# Substitutions in a nanobody designed against quinol monooxygenase YgiN

The starting nanobody covered a patch of quinol monooxygenase YgiN from Actinomycetes where loops meet a helix and a strand, and where aspartates lie beside nonpolar side chains. All structures and binding outcomes described here came from computation, not experiment.

Target sequence: MSEPVAVSARLFPDPAHLDAAVASVLAAVGGVRAEEGCEQYDPHLADDGSLLIVERWSSREALAAHDTGSAVQVLRDGLEGLMIAPAQVTVAVALD

Starting nanobody: EVQLVESGGGVVQPGGSLRLSCAASGFTISSASLYWYRQAAGIERELIASINTQGQIYYVDSVKGRFTISRDNSENTMYLQMNSLRAEDTGLYYCAALRWDSSERKYFLYWGQGTLVTVSS

A model of the two together, with the target as the first chain:
């Protein structure tokens, strides 16, 4: 049984396309939050124009299913051509 | 009331250097993320360098090691030092600032008018 995991995902849109990138992320939020094991999926706009998605998944299995699921594929399709760098994703286990 | 004004563009030979300035008024540049974009003829404007409010800097690969972004908060001015210039660096250079707007509760990207850089032999 995997333990719950936290995820920090940083996305690097071109600031000139920031509105379109934000719209794509917001459009995906409902679908992602409905996935089994999604405890948190909260997008934020950082002061450098990057996006920070703060996530919590009940297990690594739930996170793995998300990574291959249709909701995240819709997000990837919507972000195509809008990013200047690859996403940076950190997966961490809760200390408490 | 927010204004960004670029200067320092010109004609230079390959291998030469230019320093671009972006003077800001109507806001304090330390409170915004700042960007340099360039636009070659017939091509969409591309981000080339950025510096955020924490001083973290990003460059696209094509300019890394040749260009240096900086800011001088006392002059309310951002700079782009461009060294080892190449013909493909020719274009119109824009500065931009990303600022939070409390009344709209969103970020807006503000643009300068651009300064032309021509690299030709």
């Amino acid at each position: 049984m995997s333990e719950p995991v936290a995820v920090s995902a940083r996305l690097f849109p071109d600031p000139a396309h920031l509105d379109a990138a934000v719209a794509s992320v917001l459009a995906a939020v409902g679908g992602v939050r409905a996935e089994e094991g999604c405890e948190q999926y909260d997008p934020h706009l950082a002061d450098d124009g990057s996006l920070l998605i703060v996530e919590r998944w009940s297990s690594r299995e739930a996170l793995a299913a998300h990574d291959t699921g249709s909701a995240v594929q819709v997000l990837r399709d919507g972000l195509e051509g809008l990013m200047i760098a690859p996403a940076q994703v950190t997966v961490a286990v809760a200390l408490d | 009331e927010v204004q960004l004004v670029e200067s320092g563009g010109g004609v230079v030979q390959p291998g030469g250097s230019l320093r671009l300035s972006c003077a800001a008024s109507g806001f304090t540049i330390s409170s915004a993320s700042l960007y340099w974009y360039r636009q070659a003829a017939g091509i969409e404007r591309e981000l080339i360098a950025s510096i955020n409010t924490q001083g973290q800097i990003y460059y696209v690969d094509s300019v890394k090691g040749r260009f240096t972004i900086s800011r001088d908060n006392s002059e309310n001015t951002m700079y782009l030092q461009m060294n080892s210039l190449r013909a493909e660096d020719t274009g119109l250079y824009y500065c931009a600032a990303l600022r939070w707007d409390s009344s709209e509760r969103k970020y807006f990207l503000y643009w300068g008018q651009g300064t032309l850089v021509t690299v030709s032999s």

Numbering is sequential along each chain and follows no antibody scheme. At the outset, binder Ser33, Asn52 and Thr53 met the target's acidic Asp47–Asp48 loop. Binder Tyr35, Tyr37, Leu109 and Trp111 covered the Asp14–Ala16 loop, while binder Leu47 and Tyr58 lay against target Ile84. From CDR3, Leu98 touched target Leu18 and Tyr107 touched target Leu45. Each variant was made from, and compared with, the best design so far, called the baseline.

## S33R, Q54N and Y107I

Combining S33R in CDR1, Q54N in CDR2 and Y107I in CDR3 was predicted to weaken binding greatly. Ser33 had hydrogen-bonded to the target's Asp47 backbone, Gln54 had grazed that residue, and Tyr107 had rested against target Leu45. The variant could not be placed reliably, and no single substitution could be blamed.

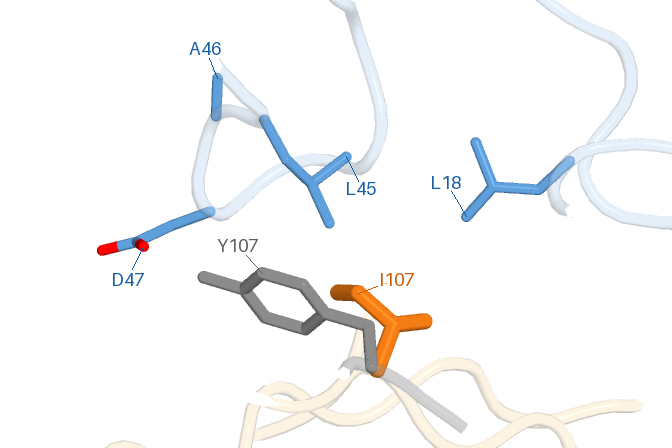
Y107I near target Leu18, Leu45 and Asp47, with the old side chain gray, the new one orange and target residues blue. Throughout, dashed lines are the polar contacts of just the one model drawn; the text goes by what most predictions agree on, which may be fewer bonds.

## S33K

With S33K alone, the predicted effect was strongly negative. Serine had contacted target Asp47 and Asp48, whereas the lysine variant had no dependable binding orientation. A positive charge might seem suited to two aspartates, but the long side chain probably did not fit so close to their backbone.

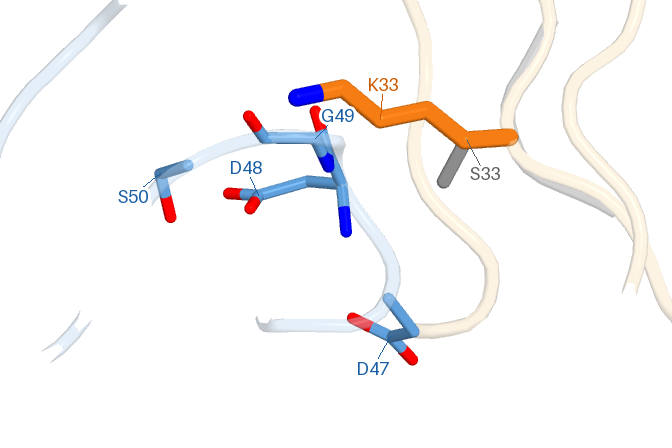
S33K, laid onto the earlier design's pose, beside target Asp47, Asp48 and Gly49.

## W100L

The CDR3 substitution W100L was predicted to improve binding and entered the baseline. Tryptophan had made no lasting target contact, but leucine settled against target Leu45 and Asp47. Binder Tyr107 also gained contacts with target Leu18 and Val22 and a hydrogen bond to Asp19, although binder Tyr58 and Leu109 lost their packing against target Ile84 and Ala16, respectively. The smaller side chain may have let CDR3 sit closer to the helix.

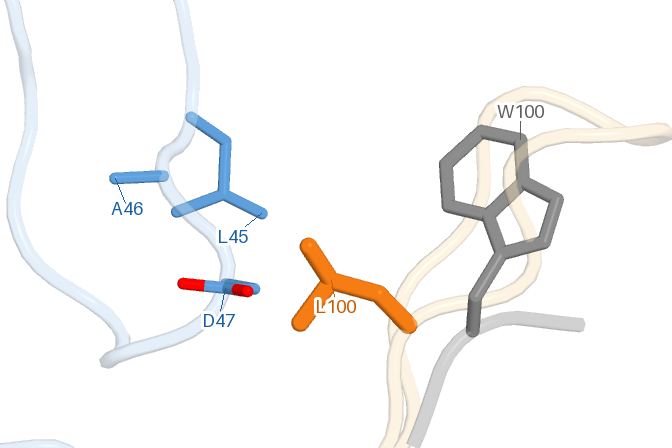
W100L beside target Leu45, Ala46 and Asp47.

## L98H, L100N and L109Y

When CDR3 received L98H, L100N and L109Y, the modelled interaction became much weaker. Leu98 had covered target Leu18, Leu100 target Leu45 and Asp47, and Leu109 target Pro15. No reliable complex emerged with the more polar replacements, suggesting that this largely nonpolar packing mattered, at least collectively.

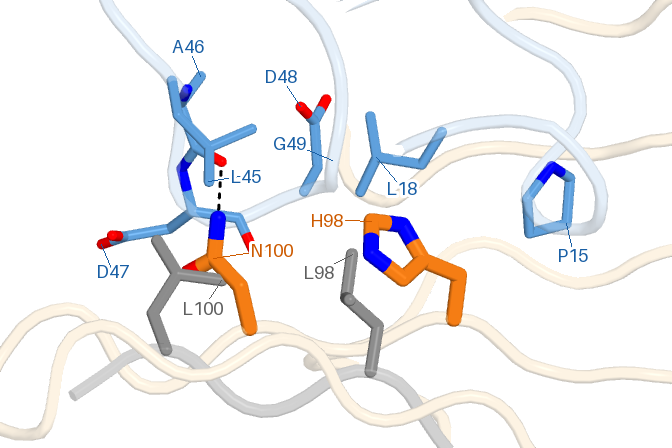
L100N and L98H among target Pro15, Leu18, Leu45 and Asp47.

## Y35L, Y58R and Y107V

Y35L, Y58R and Y107V, one in each CDR, were together predicted to impair binding. The nanobody adopted a different pose. Position 35 moved from target Pro15 to Ala20 and Ala23, and position 58 left the edge of target Ile84 for His17, Leu82 and a hydrogen bond to the Glu80 backbone. Val107 only brushed target Val22 and Leu26. The new contacts apparently did not compensate for the old arrangement.

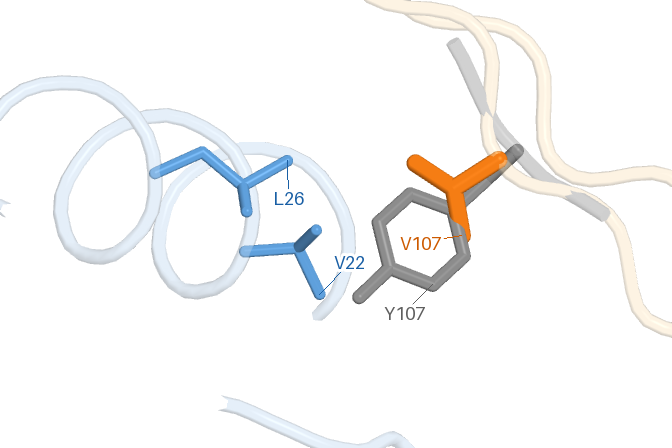
Y107V near target Val22 and Leu26, with the old binder laid onto the new pose.

## T53I

T53I in CDR2 left predicted binding essentially unchanged and was not retained. Isoleucine lay against target Asp47, which threonine only skimmed in this baseline. Extra nonpolar contact with a charged residue presumably offered little.

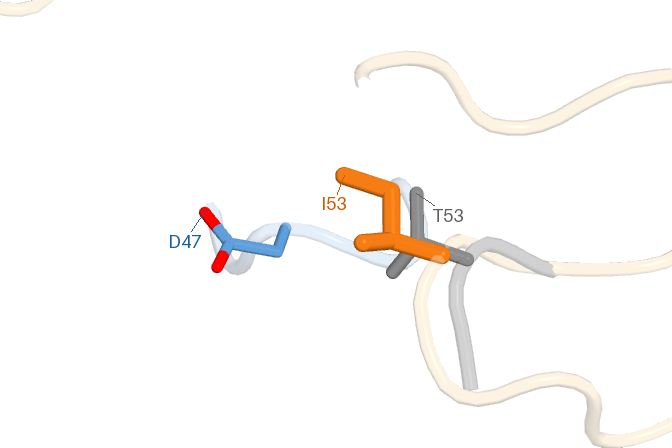
T53I beside target Asp47.

## S33N

S33N in CDR1 was predicted to strengthen binding and was carried forward. Asparagine kept the hydrogen bond to the target's Asp47 backbone and added packing against Asp48, which serine no longer made in this baseline. A slightly longer, neutral polar side chain seemed to reach the loop without crowding it.

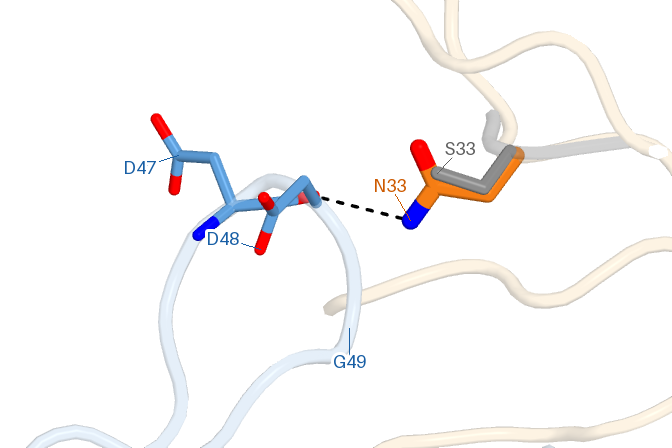
S33N beside target Asp47, Asp48 and Gly49.

## T53I with Asn33 present

Repeated on the new baseline, T53I had a neutral predicted effect and was set aside. Isoleucine again made fuller contact with target Asp47 than threonine did, and having Asn33 in the binder did not turn that contact into an advantage.

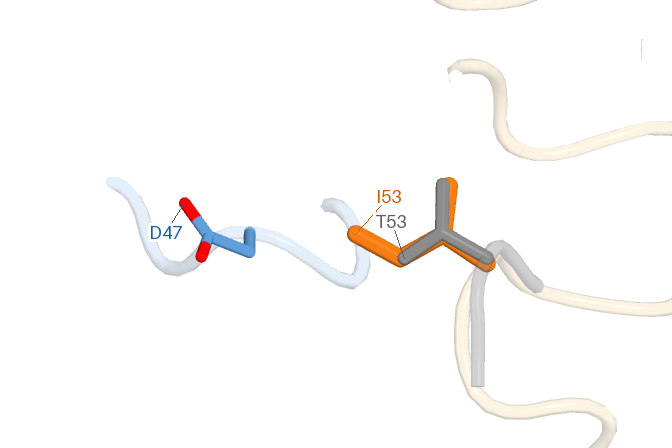
T53I next to target Asp47.

## L100F

The predicted effect of L100F in CDR3 was negative. Phenylalanine failed to keep leucine's contacts with target Leu45 and Asp47. Binder Tyr107 lost its hold on target Asp19, and framework Glu44 lost a hydrogen bond to target His17, although binder Leu109 regained target Ala16. Like tryptophan, phenylalanine appeared poorly shaped for this site.

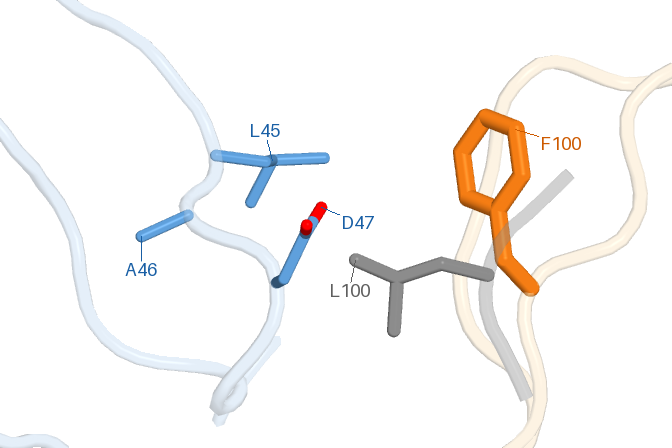
L100F beside target Leu45, Ala46 and Asp47.

## T53I, Y58M and R105P

With T53I and Y58M in CDR2 and R105P in CDR3, the modelled interaction grew stronger, and all three joined the baseline. Ile53 rested against target Asp47, Met58 grazed target Ile84 as tyrosine had, and position 105 still made no stable contact. Binder Glu44 lost its hydrogen bond to target His17.

These contacts did not explain the gain. Because T53I alone had been neutral, the other substitutions or the combination probably mattered. Proline might have stiffened CDR3, but its effect was not isolated.

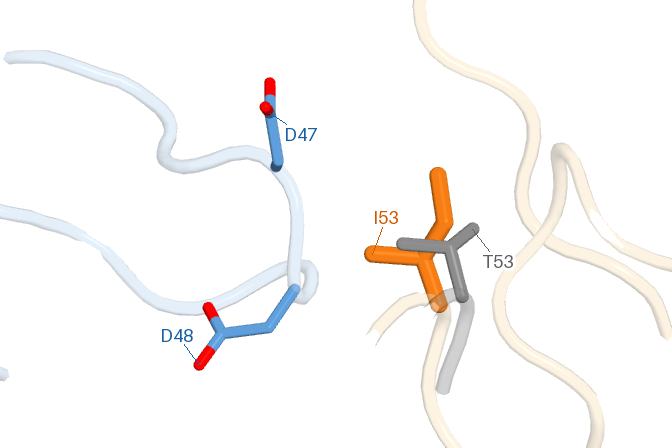
T53I beside target Asp47 and Asp48.

## N33Y

N33Y in CDR1 was predicted to impair binding severely. Tyrosine touched both target Asp47 and Asp48 and hydrogen-bonded to their backbones, and the bond from binder Glu44 to target His17 returned. However, binder Asn52 and Ile53 lost their contacts with the acidic loop. The bulky ring may have gained its own contacts by displacing CDR2.

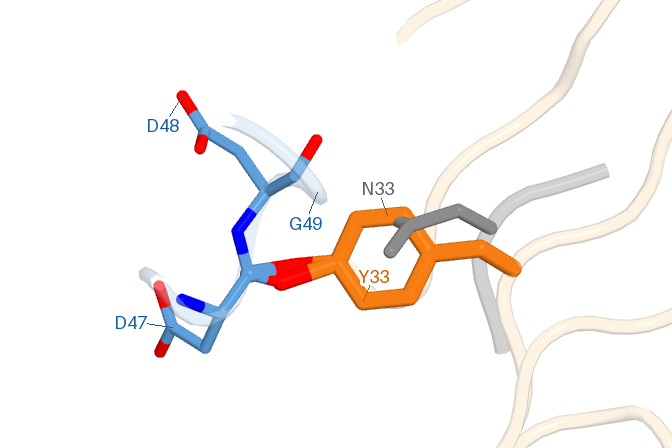
N33Y beside target Asp47, Asp48 and Gly49.

## I29F, N33S and I53T

Pairing I29F in CDR1 with the reversions N33S and I53T had a large negative predicted effect. Ser33 kept the hydrogen bond to the target's Asp47 backbone but lost Asp48, while Thr53 exchanged packing for a hydrogen bond to target Asp47. Position 29 had no persistent target contact in either form. Losing Asn33 probably contributed, but the contacts did not account for the size of the drop.

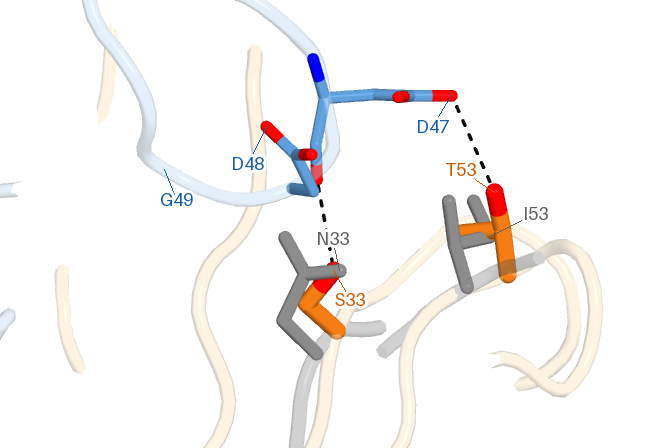
N33S and I53T beside target Asp47, Asp48 and Gly49.

## N52K, Q56E and Y107M

N52K and Q56E in CDR2, together with Y107M in CDR3, made the modelled interaction far weaker. Lys52 replaced packing against target Asp48 with a hydrogen bond to its backbone, while Glu56 brought a potentially repulsive negative charge near the same aspartate. Met107 touched target Leu45 and Asp47 but lacked tyrosine's helix contacts. Binder Ile53 and Leu100 also lost target Asp47 and Leu45, respectively. Any of these changes could have contributed.

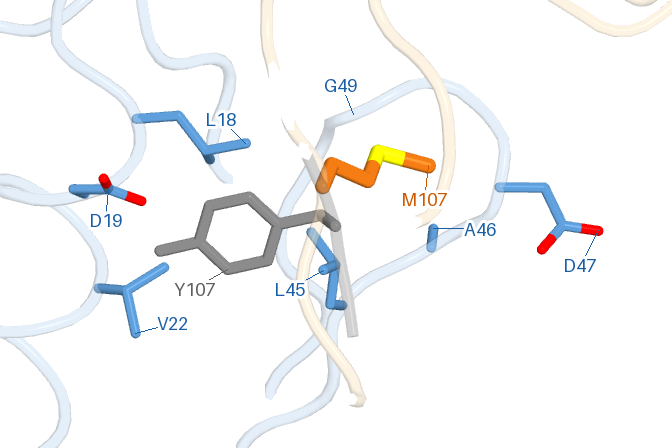
Y107M among target Leu18, Asp19, Val22, Leu45 and Asp47.

## I53K

Predicted binding held steady with I53K in CDR2, so the baseline kept isoleucine. Lysine formed a salt bridge with target Asp47 in place of nonpolar packing. Such a pair may yield little net benefit, because both charges give up interactions with water.

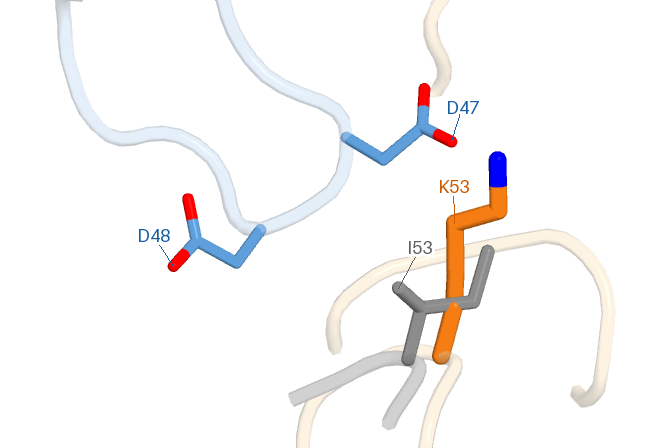
I53K beside target Asp47 and Asp48.

## Y107I

On its own, Y107I in CDR3 was predicted to weaken binding sharply. Tyrosine had spanned target Leu18, Val22 and Leu45 and hydrogen-bonded to Asp19, whereas isoleucine held no consistent target contact. The shorter, branched side chain probably could not bridge the helix and strand.

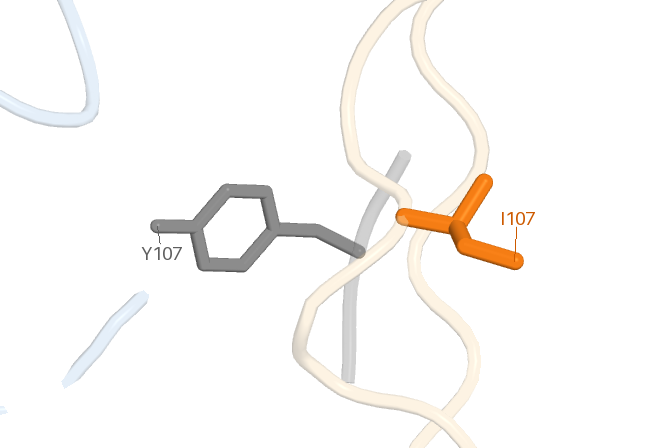
Y107I, with the old binder laid onto the new pose and no target residue close enough to be drawn.

## Y107L

For Y107L, the predicted effect was strongly negative. Leucine retained target Leu18 and Leu45 but missed Val22 and Asp19. Binder Leu100 also came away from target Leu45 and Asp47, while binder Leu109 picked up target Ala16. Hydrophobicity alone thus seemed insufficient at position 107.

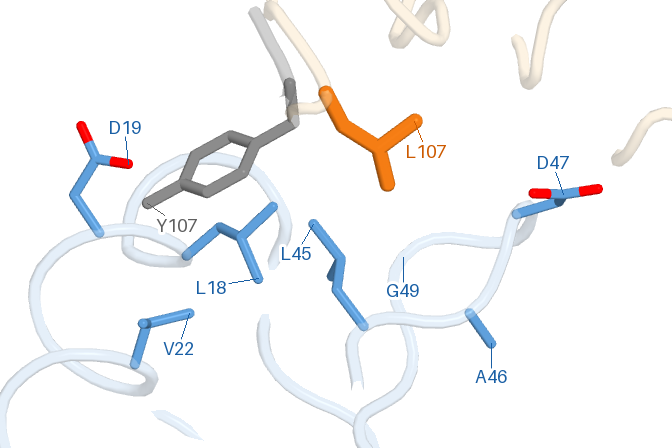
Y107L among target Leu18, Asp19, Val22 and Leu45.

## I53Y, Q56F and Y107F

The variant carrying I53Y and Q56F in CDR2 and Y107F in CDR3 was predicted to weaken binding. Tyr53 extended from target Asp47 to Asp48, and position 56 remained without stable contact. Phe107 touched target Leu18 and Asp19 but lost Val22, Leu45 and the hydrogen bond. The missing hydroxyl was a plausible cause, although the CDR2 substitutions could not be excluded.

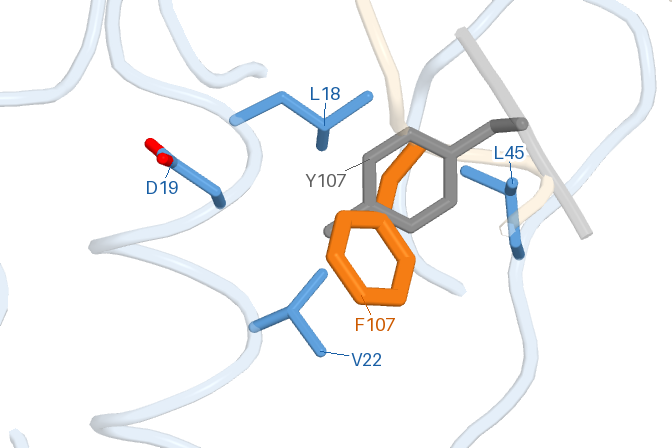
Y107F among target Leu18, Asp19, Val22 and Leu45.

## L100F with Ile53, Met58 and Pro105 present

On this baseline, L100F made the modelled interaction much weaker. Phenylalanine again lost target Leu45 and Asp47, and binder Tyr107 lost both its hydrogen bond to target Asp19 and its contact with Val22. The repeated disturbance suggested that position 100 influenced how Tyr107 sat on the helix.

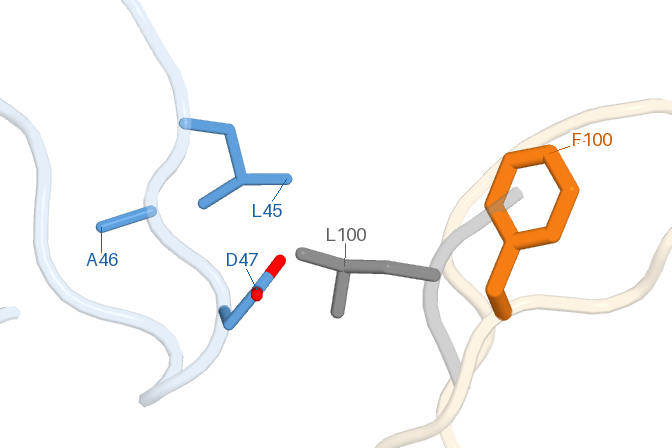
L100F next to target Leu45, Ala46 and Asp47.

## The final design and what the target favors

The best design carried S33N, T53I, Y58M, W100L and R105P. It was predicted to bind far better than the starting nanobody, and its interface was modelled with confidence.

Final nanobody: EVQLVESGGGVVQPGGSLRLSCAASGFTISSANLYWYRQAAGIERELIASINIQGQIMYVDSVKGRFTISRDNSENTMYLQMNSLRAEDTGLYYCAALRLDSSEPKYFLYWGQGTLVTVSS

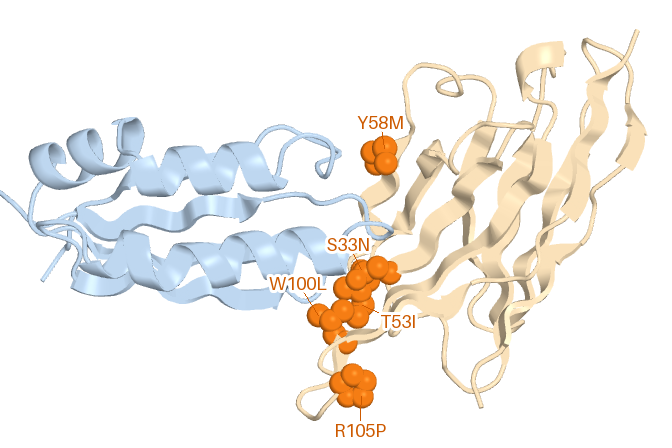
The whole final complex, with the target pale blue, the binder pale orange and side chains that differ from the start as orange spheres.

The predictions favored a CDR3 with leucine at position 100, against target Leu45 and Asp47, and tyrosine at 107, covering target Leu18, Val22 and Leu45 while hydrogen-bonding to Asp19. At binder position 33 they favored a compact, neutral polar residue, preferably asparagine, to engage the acidic loop. Position 53 was permissive, with threonine and lysine each comparable to isoleucine.

The remaining interface was not probed by single substitutions. Binder Tyr35 and Leu109 covered target Pro15, Tyr37 and Trp111 met target Ala16, and Tyr37 also hydrogen-bonded to target Asp14. Binder Leu98, Asn52 and Leu47 contacted target Leu18, Asp48 and Ile84, respectively.

The predictions disfavored long or bulky residues at binder position 33, aromatic rings at 100, aliphatic replacements at 107, and making the CDR3 leucines at 98, 100 and 109 more polar together. Adding positive charge opposite the acidic loop brought no predicted gain, so fit appeared to matter more than charge complementarity on this surface.